Mutations in a minibinder against an ArsR family transcriptional regulator

The starting design is a 78-residue minibinder that rests its first two helices against a largely helical, hydrophobic surface of the target, an ArsR family transcriptional regulator from Alphaproteobacteria. All structures and outcomes here come from computation, not from measurement.

Target sequence: MDKTHALTAFSALSQPTRLDVFRLLLKAGETGMAAGEISDALGVRQNTMSANLSVLHQAGLVRNERQGRSIRYFADLDGTRGLLGFLLEDCCGGNPDLCQPLISKLACAC

Starting design: SNIFVEIFKIIGELLELLGLGGGFKRVAKNYLKLLKDLGFISEDDDEDDEDAEAASMIRKAAETFDDPEDFIKFFDNS

On binder helix 1, I3, I7, I10 and L14 run from the region of target S14 and L19 to target L84, while binder E6 forms a salt bridge with target R23. Helix 2 meets target L87, L88 and C91, then gathers binder Y31, L34, L35 and L38 around target F10. Each round mutates the incumbent, the best design so far, and is compared with it.

Round 1. I3A, G19Y and L34T give a large predicted loss. In the incumbent, I3 of helix 1 covers target S14, P16 and L19, and L34 of helix 2 meets target F10 and F86; binder G19, in a loop, has no stable contact. The variant cannot be placed reliably, so reduced hydrophobic cover and a stiffer loop are only possible explanations.

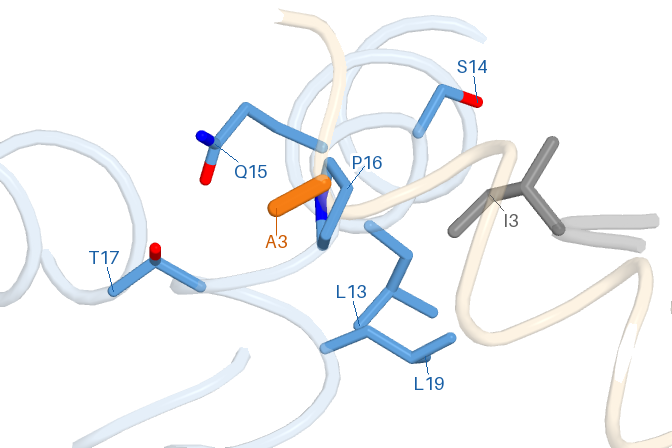
I3A, overlaid on the earlier pose, with the old side chain in gray, the new one in orange and target residues, including S14, P16 and L19, in blue. In every panel, a dashed line is a polar contact in that particular model; the discussion ignores those that don't recur across predictions.

Round 2. A large predicted loss follows G22V, G23L and N30Y. The loop glycines had little or no target contact, whereas N30 of helix 2 hydrogen-bonded to the backbone of target L87. No dependable binding mode emerges. Tyrosine may be too long to reproduce that bond, or the larger loop residues may hinder the turn.

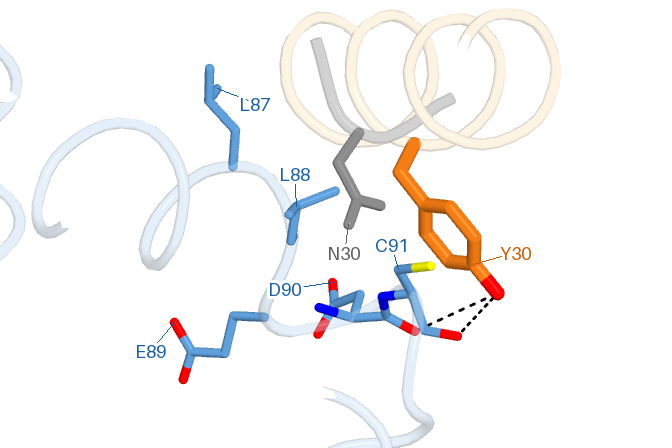
N30Y beside target L87, D90 and C91.

Round 3. L18S, L20V and G22W produce a predicted loss. Binder L18, at the end of helix 1, lay against target R81, and binder L20, in the following loop, against target L106. Shortening both could weaken these contacts, but the variant's placement is uncertain and the new tryptophan may also contribute.

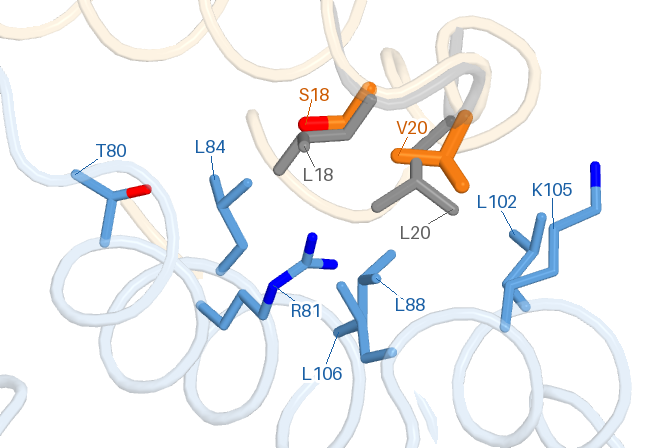
L20V and L18S, overlaid on the earlier pose, near target R81, L84 and L106.

Round 4. I7L, I10V and L18H, all in helix 1, bring a predicted gain and are carried forward. Binder L7 keeps target F10, L13 and L19 but releases S14; binder V10 keeps target L19 and F22 but releases R23. Where leucine met only target R81, H18 also reaches target L77 and L84 and hydrogen-bonds to T80. A ring that both packs and bonds plausibly suits this partly polar site, although its effect is not isolated. Binder F4 loses touch with target F10.

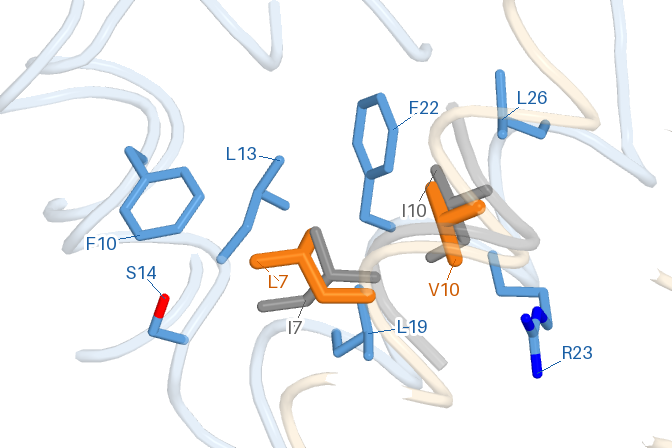
I7L and I10V among target F10, L13, L19 and F22.

Round 5. With L7F, H18T and G23L, the predicted loss is large, and the modelled complex is unreliable. Phenylalanine may crowd the space that binder L7 fills between target F10, L13 and L19, while threonine may fall short of histidine's reach to target L77 and T80. The loop also gives up a flexible glycine.

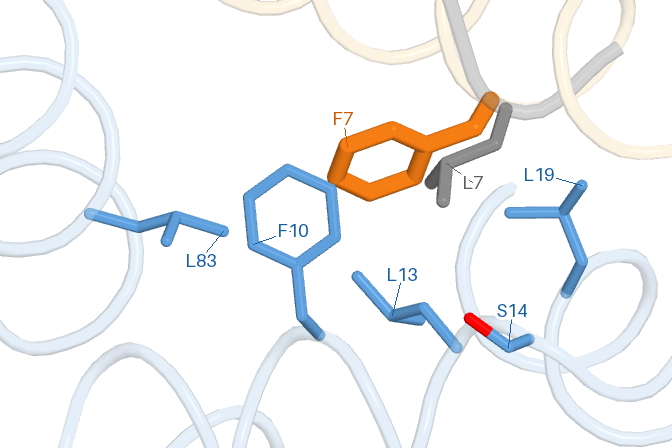
L7F facing target F10, L13 and L19.

Round 6. L7T, H18N and R26I leave the prediction about level, and the incumbent stays. Binder T7 trades target L19 for a hydrogen bond to target S14. Binder N18 bonds to target R81 instead of T80. On helix 2, I26 retains target C91 and adds L88, but lacks arginine's bond to the target L98 backbone. Binder F4 regains target F10. These exchanges may roughly cancel.

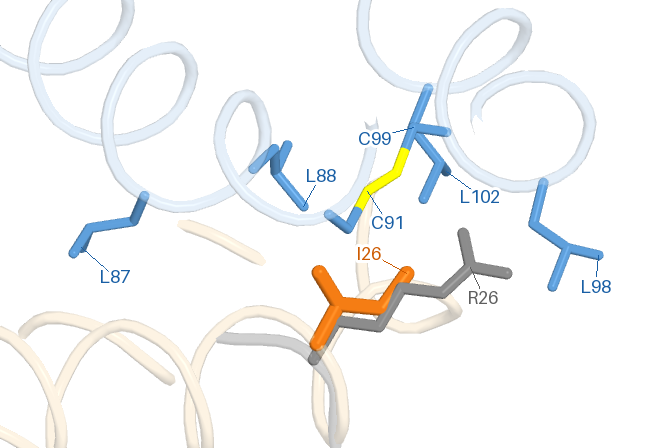
R26I near target L88, C91 and L98.

Round 7. Combining I3L, G23M and N30W leads to a large predicted loss. Binder I3 fitted against target S14, Q15, P16 and L19, and binder N30 bonded to the backbone of target L87 and C91. Tryptophan is unlikely to mimic that small amide, though without a trustworthy model of the variant the cause remains open.

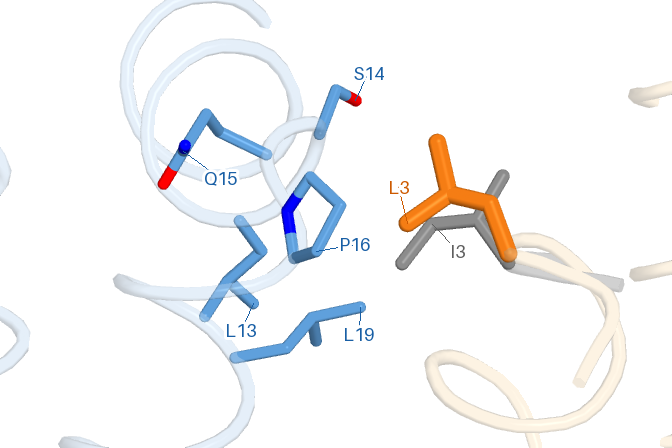
I3L alongside target S14, Q15, P16 and L19.

Round 8. H18W, N30K and L34K result in a large predicted loss. They replace the hydrogen-bonding partners of target T80, L87 and C91 and put a charge where leucine touched target F10. Excess bulk or lysine on a nonpolar surface could each be costly, but the new contacts cannot be assigned with confidence.

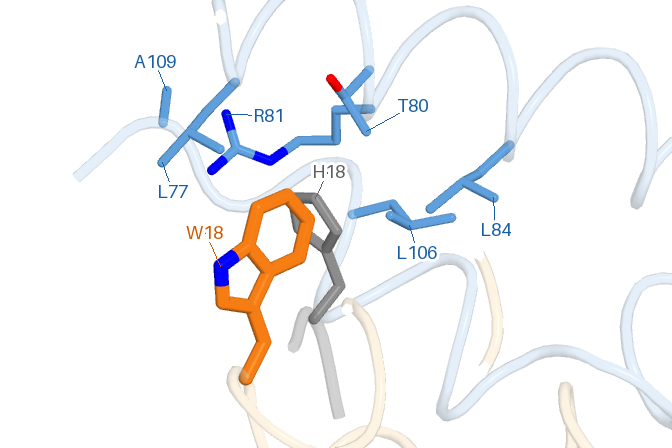
H18W next to target L77, T80, R81 and L84.

Round 9. The outcome of E13D, N30E and L35A is a predicted loss. On helix 1, the shorter D13 gives up a salt bridge to target R23; on helix 2, A35 no longer reaches target F10. Binder E30 still touches target L87 but loses the backbone hydrogen bonds and sits near the like charge of target D90. A carboxylate cannot donate hydrogen bonds as asparagine does, which may be part of the cost.

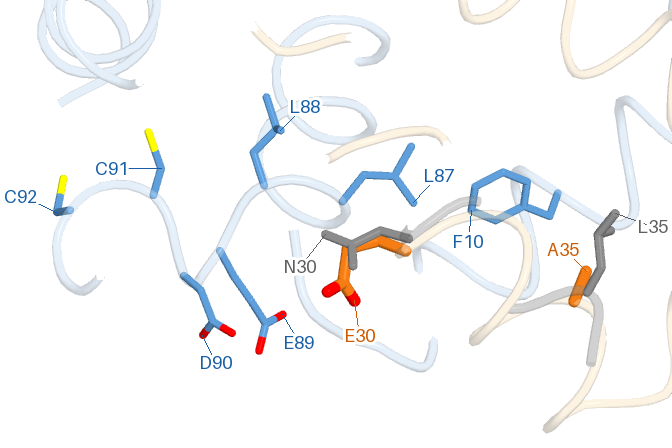
N30E and L35A with target F10, L87, D90 and C91.

Round 10. I3V, L7I and H18L incur a large predicted loss. Binder V3 holds only target S14, leaving Q15, P16 and L19. The other mutations restore starting residues: binder I7 recovers target S14, while binder L18 meets only target R81 and makes no hydrogen bond. Thinner contact at both ends of helix 1 is a likely explanation.

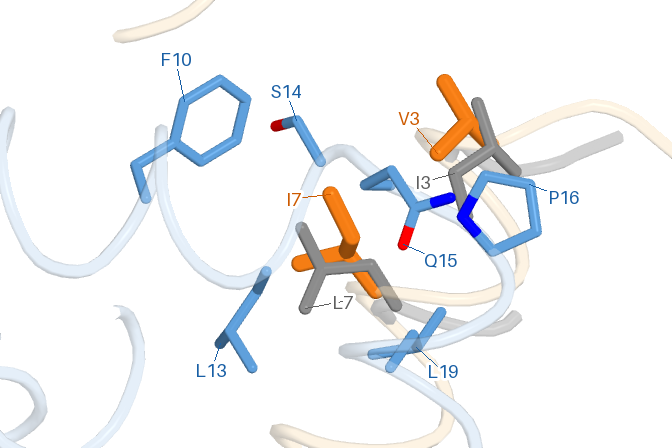
L7I and I3V near target F10, S14, P16 and L19.

Round 11. H18N, G23H and F40I yield no appreciable predicted change and are not kept. Binder N18 bonds to target R81 rather than T80 and touches target L84 and L106. In the loops, binder H23 rests on target L88 and L102, which glycine only grazed, and binder I40 maintains contact with target F10, as binder F4 now does too. Together with round 6, this suggests that position 18 tolerates asparagine.

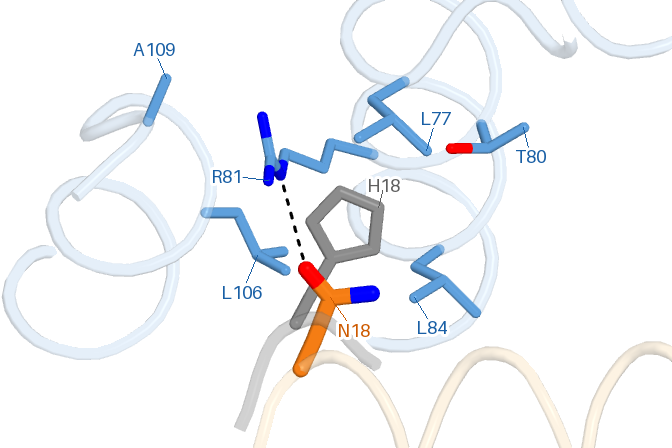
H18N beside target T80, R81, L84 and L106.

Round 12. For F4L, I11V and L15A, all on helix 1, a large loss is predicted. Binder I11 and L15 lay against target L87 and L84, respectively; their smaller replacements merely brush them. Position 4 has no stable contact before or after. Binder L7 also loses target L19, though binder L20 picks up target L88. The hydrophobic center of the interface appears underfilled.

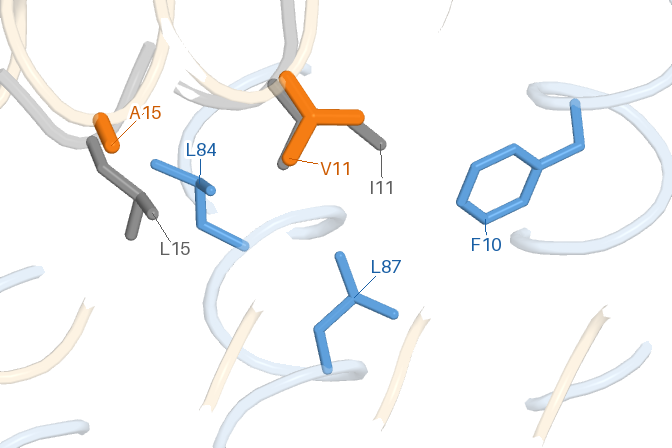
I11V and L15A opposite target F10, L84 and L87.

Round 13. I11K, E13S and L15M register a large predicted loss, with no credible arrangement of the complex. Lysine introduces a charge where isoleucine met target L87, and serine cannot sustain the salt bridge to target R23. Either could matter, as could the more flexible methionine in place of the leucine facing target L84.

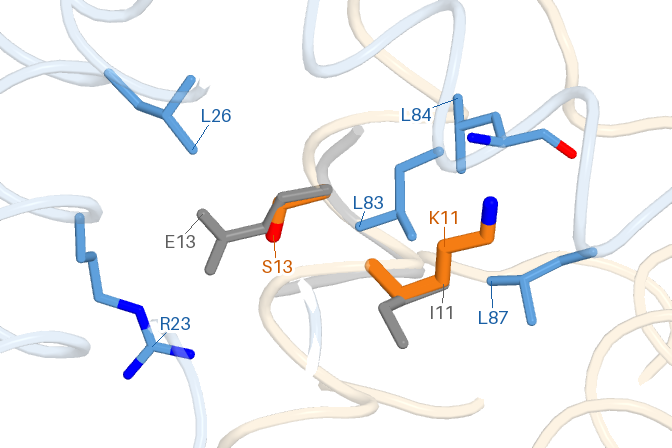
I11K and E13S, overlaid on the earlier pose, with target R23, L84 and L87.

Round 14. A large predicted loss accompanies L7F, L14V and Y31G. Binder L14 spanned target F22, L26, T80 and L84, and binder Y31 leaned on target F10. The variant's position is unresolved, but valine and glycine offer less surface and favor helices less. Both variants carrying L7F fare poorly, although neither tests it alone.

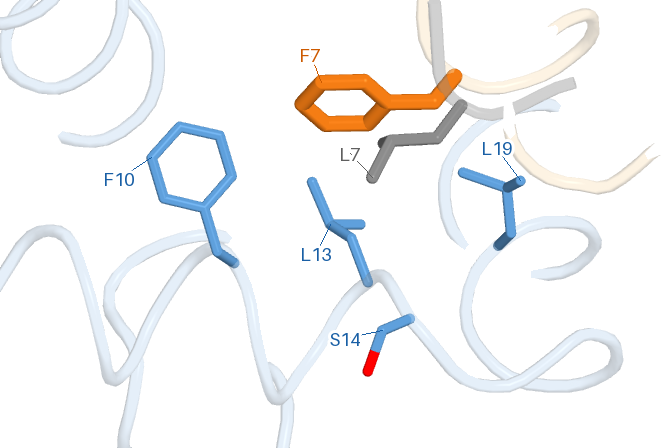
L7F amid target F10, L13, S14 and L19.

Round 15. D37E and F40I deliver a predicted gain and pass into the incumbent. On helix 2, D37 had no lasting partner, whereas the longer E37 forms a salt bridge with target K3. Binder I40 only skims target F10, which phenylalanine contacted more fully, while binder F4 returns to that ring. Since F40I also appeared in the level round 11, the salt bridge is an attractive explanation, though an unproven one.

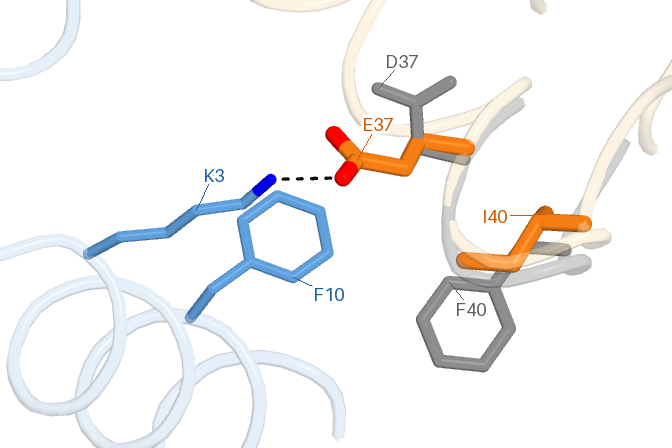
F40I and D37E with target K3 and F10.

Round 16. F4Y, L15W and L38Q make a predicted gain, and all are retained. On helix 1, W15 exchanges leucine's contact with target L84 for target L88 and L102, and binder Y4 stays on target F10. On helix 2, Q38 keeps target L7 but leaves target F10. Binder R26 and I40 now settle against target L98 and F10, respectively. The broad indole may help by bridging the target leucines, but its share cannot be separated.

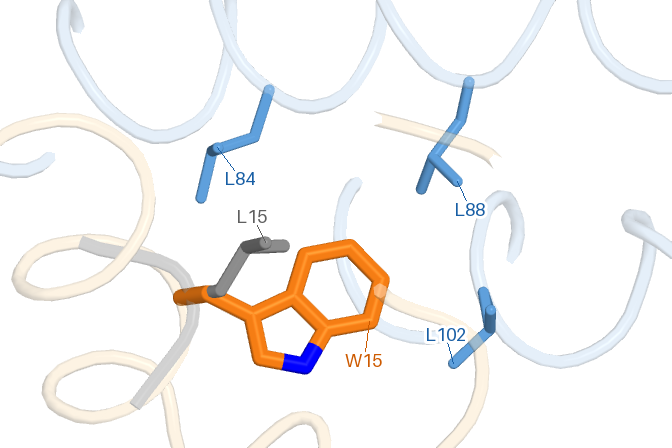
L15W near target L84, L88 and L102.

Round 17. After S42D, D51N and F65Y the prediction is essentially unchanged, so the incumbent stands. These loop and helix 3 positions have no persistent target contact in either design. Elsewhere, contacts appear with target L77 and F86 and lapse with target K3, L7 and L98, shifts that the mutated side chains do not directly explain.

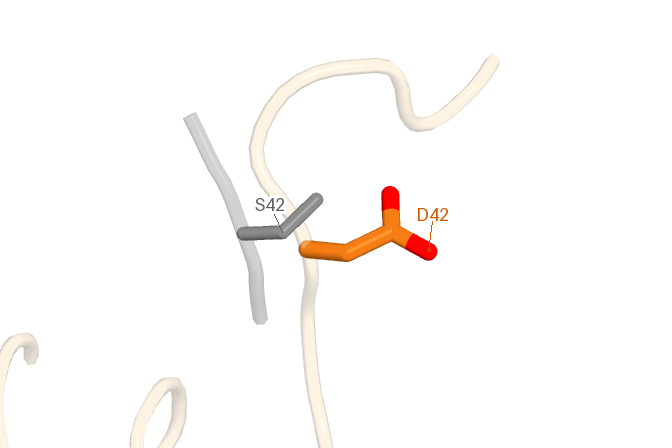
S42D, with no target residue close enough to be drawn.

The best design overall comes from round 16 and carries F4Y, I7L, I10V, L15W, L18H, D37E, L38Q and F40I. It shows a large predicted gain over the start, and its interface is modelled with confidence.

Final design: SNIYVELFKVIGELWELHGLGGGFKRVAKNYLKLLKEQGIISEDDDEDDEDAEAASMIRKAAETFDDPEDFIKFFDNS

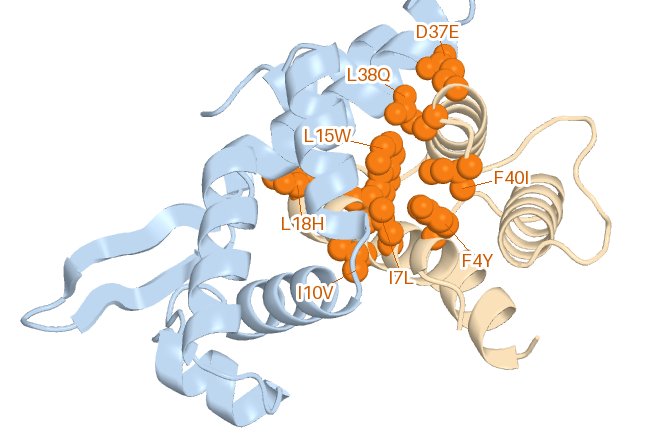
The whole final complex, with the target in pale blue, the binder in pale orange and side chains that differ from the start as orange spheres.

Against this target, the predictions favor a well-filled hydrophobic face on binder helix 1: isoleucine at 3 near target P16, leucine at 7 and valine at 10 around target L19, isoleucine at 11 on target L87, leucine at 14 between target F22 and L84, and tryptophan at 15 on target L88 and L102. Binder L20 and V27 extend this surface, while binder Y4, Y31, L34, L35 and I40 surround target F10 with aromatic and aliphatic side chains.

Around that core they favor specific polar partners: histidine at binder position 18 for target T80, with asparagine apparently tolerated; asparagine at 30 for the backbone of target L87 and C91; and glutamates at 6 and 37 for target R23 and K3. They disfavor variants that shrink binder positions 3, 11, 14, 15, 31 or 35, put phenylalanine at 7 or lysine at 11 or 34, or give position 30 a bulky or charged side chain. Because every round combines mutations, each of these preferences is an inference.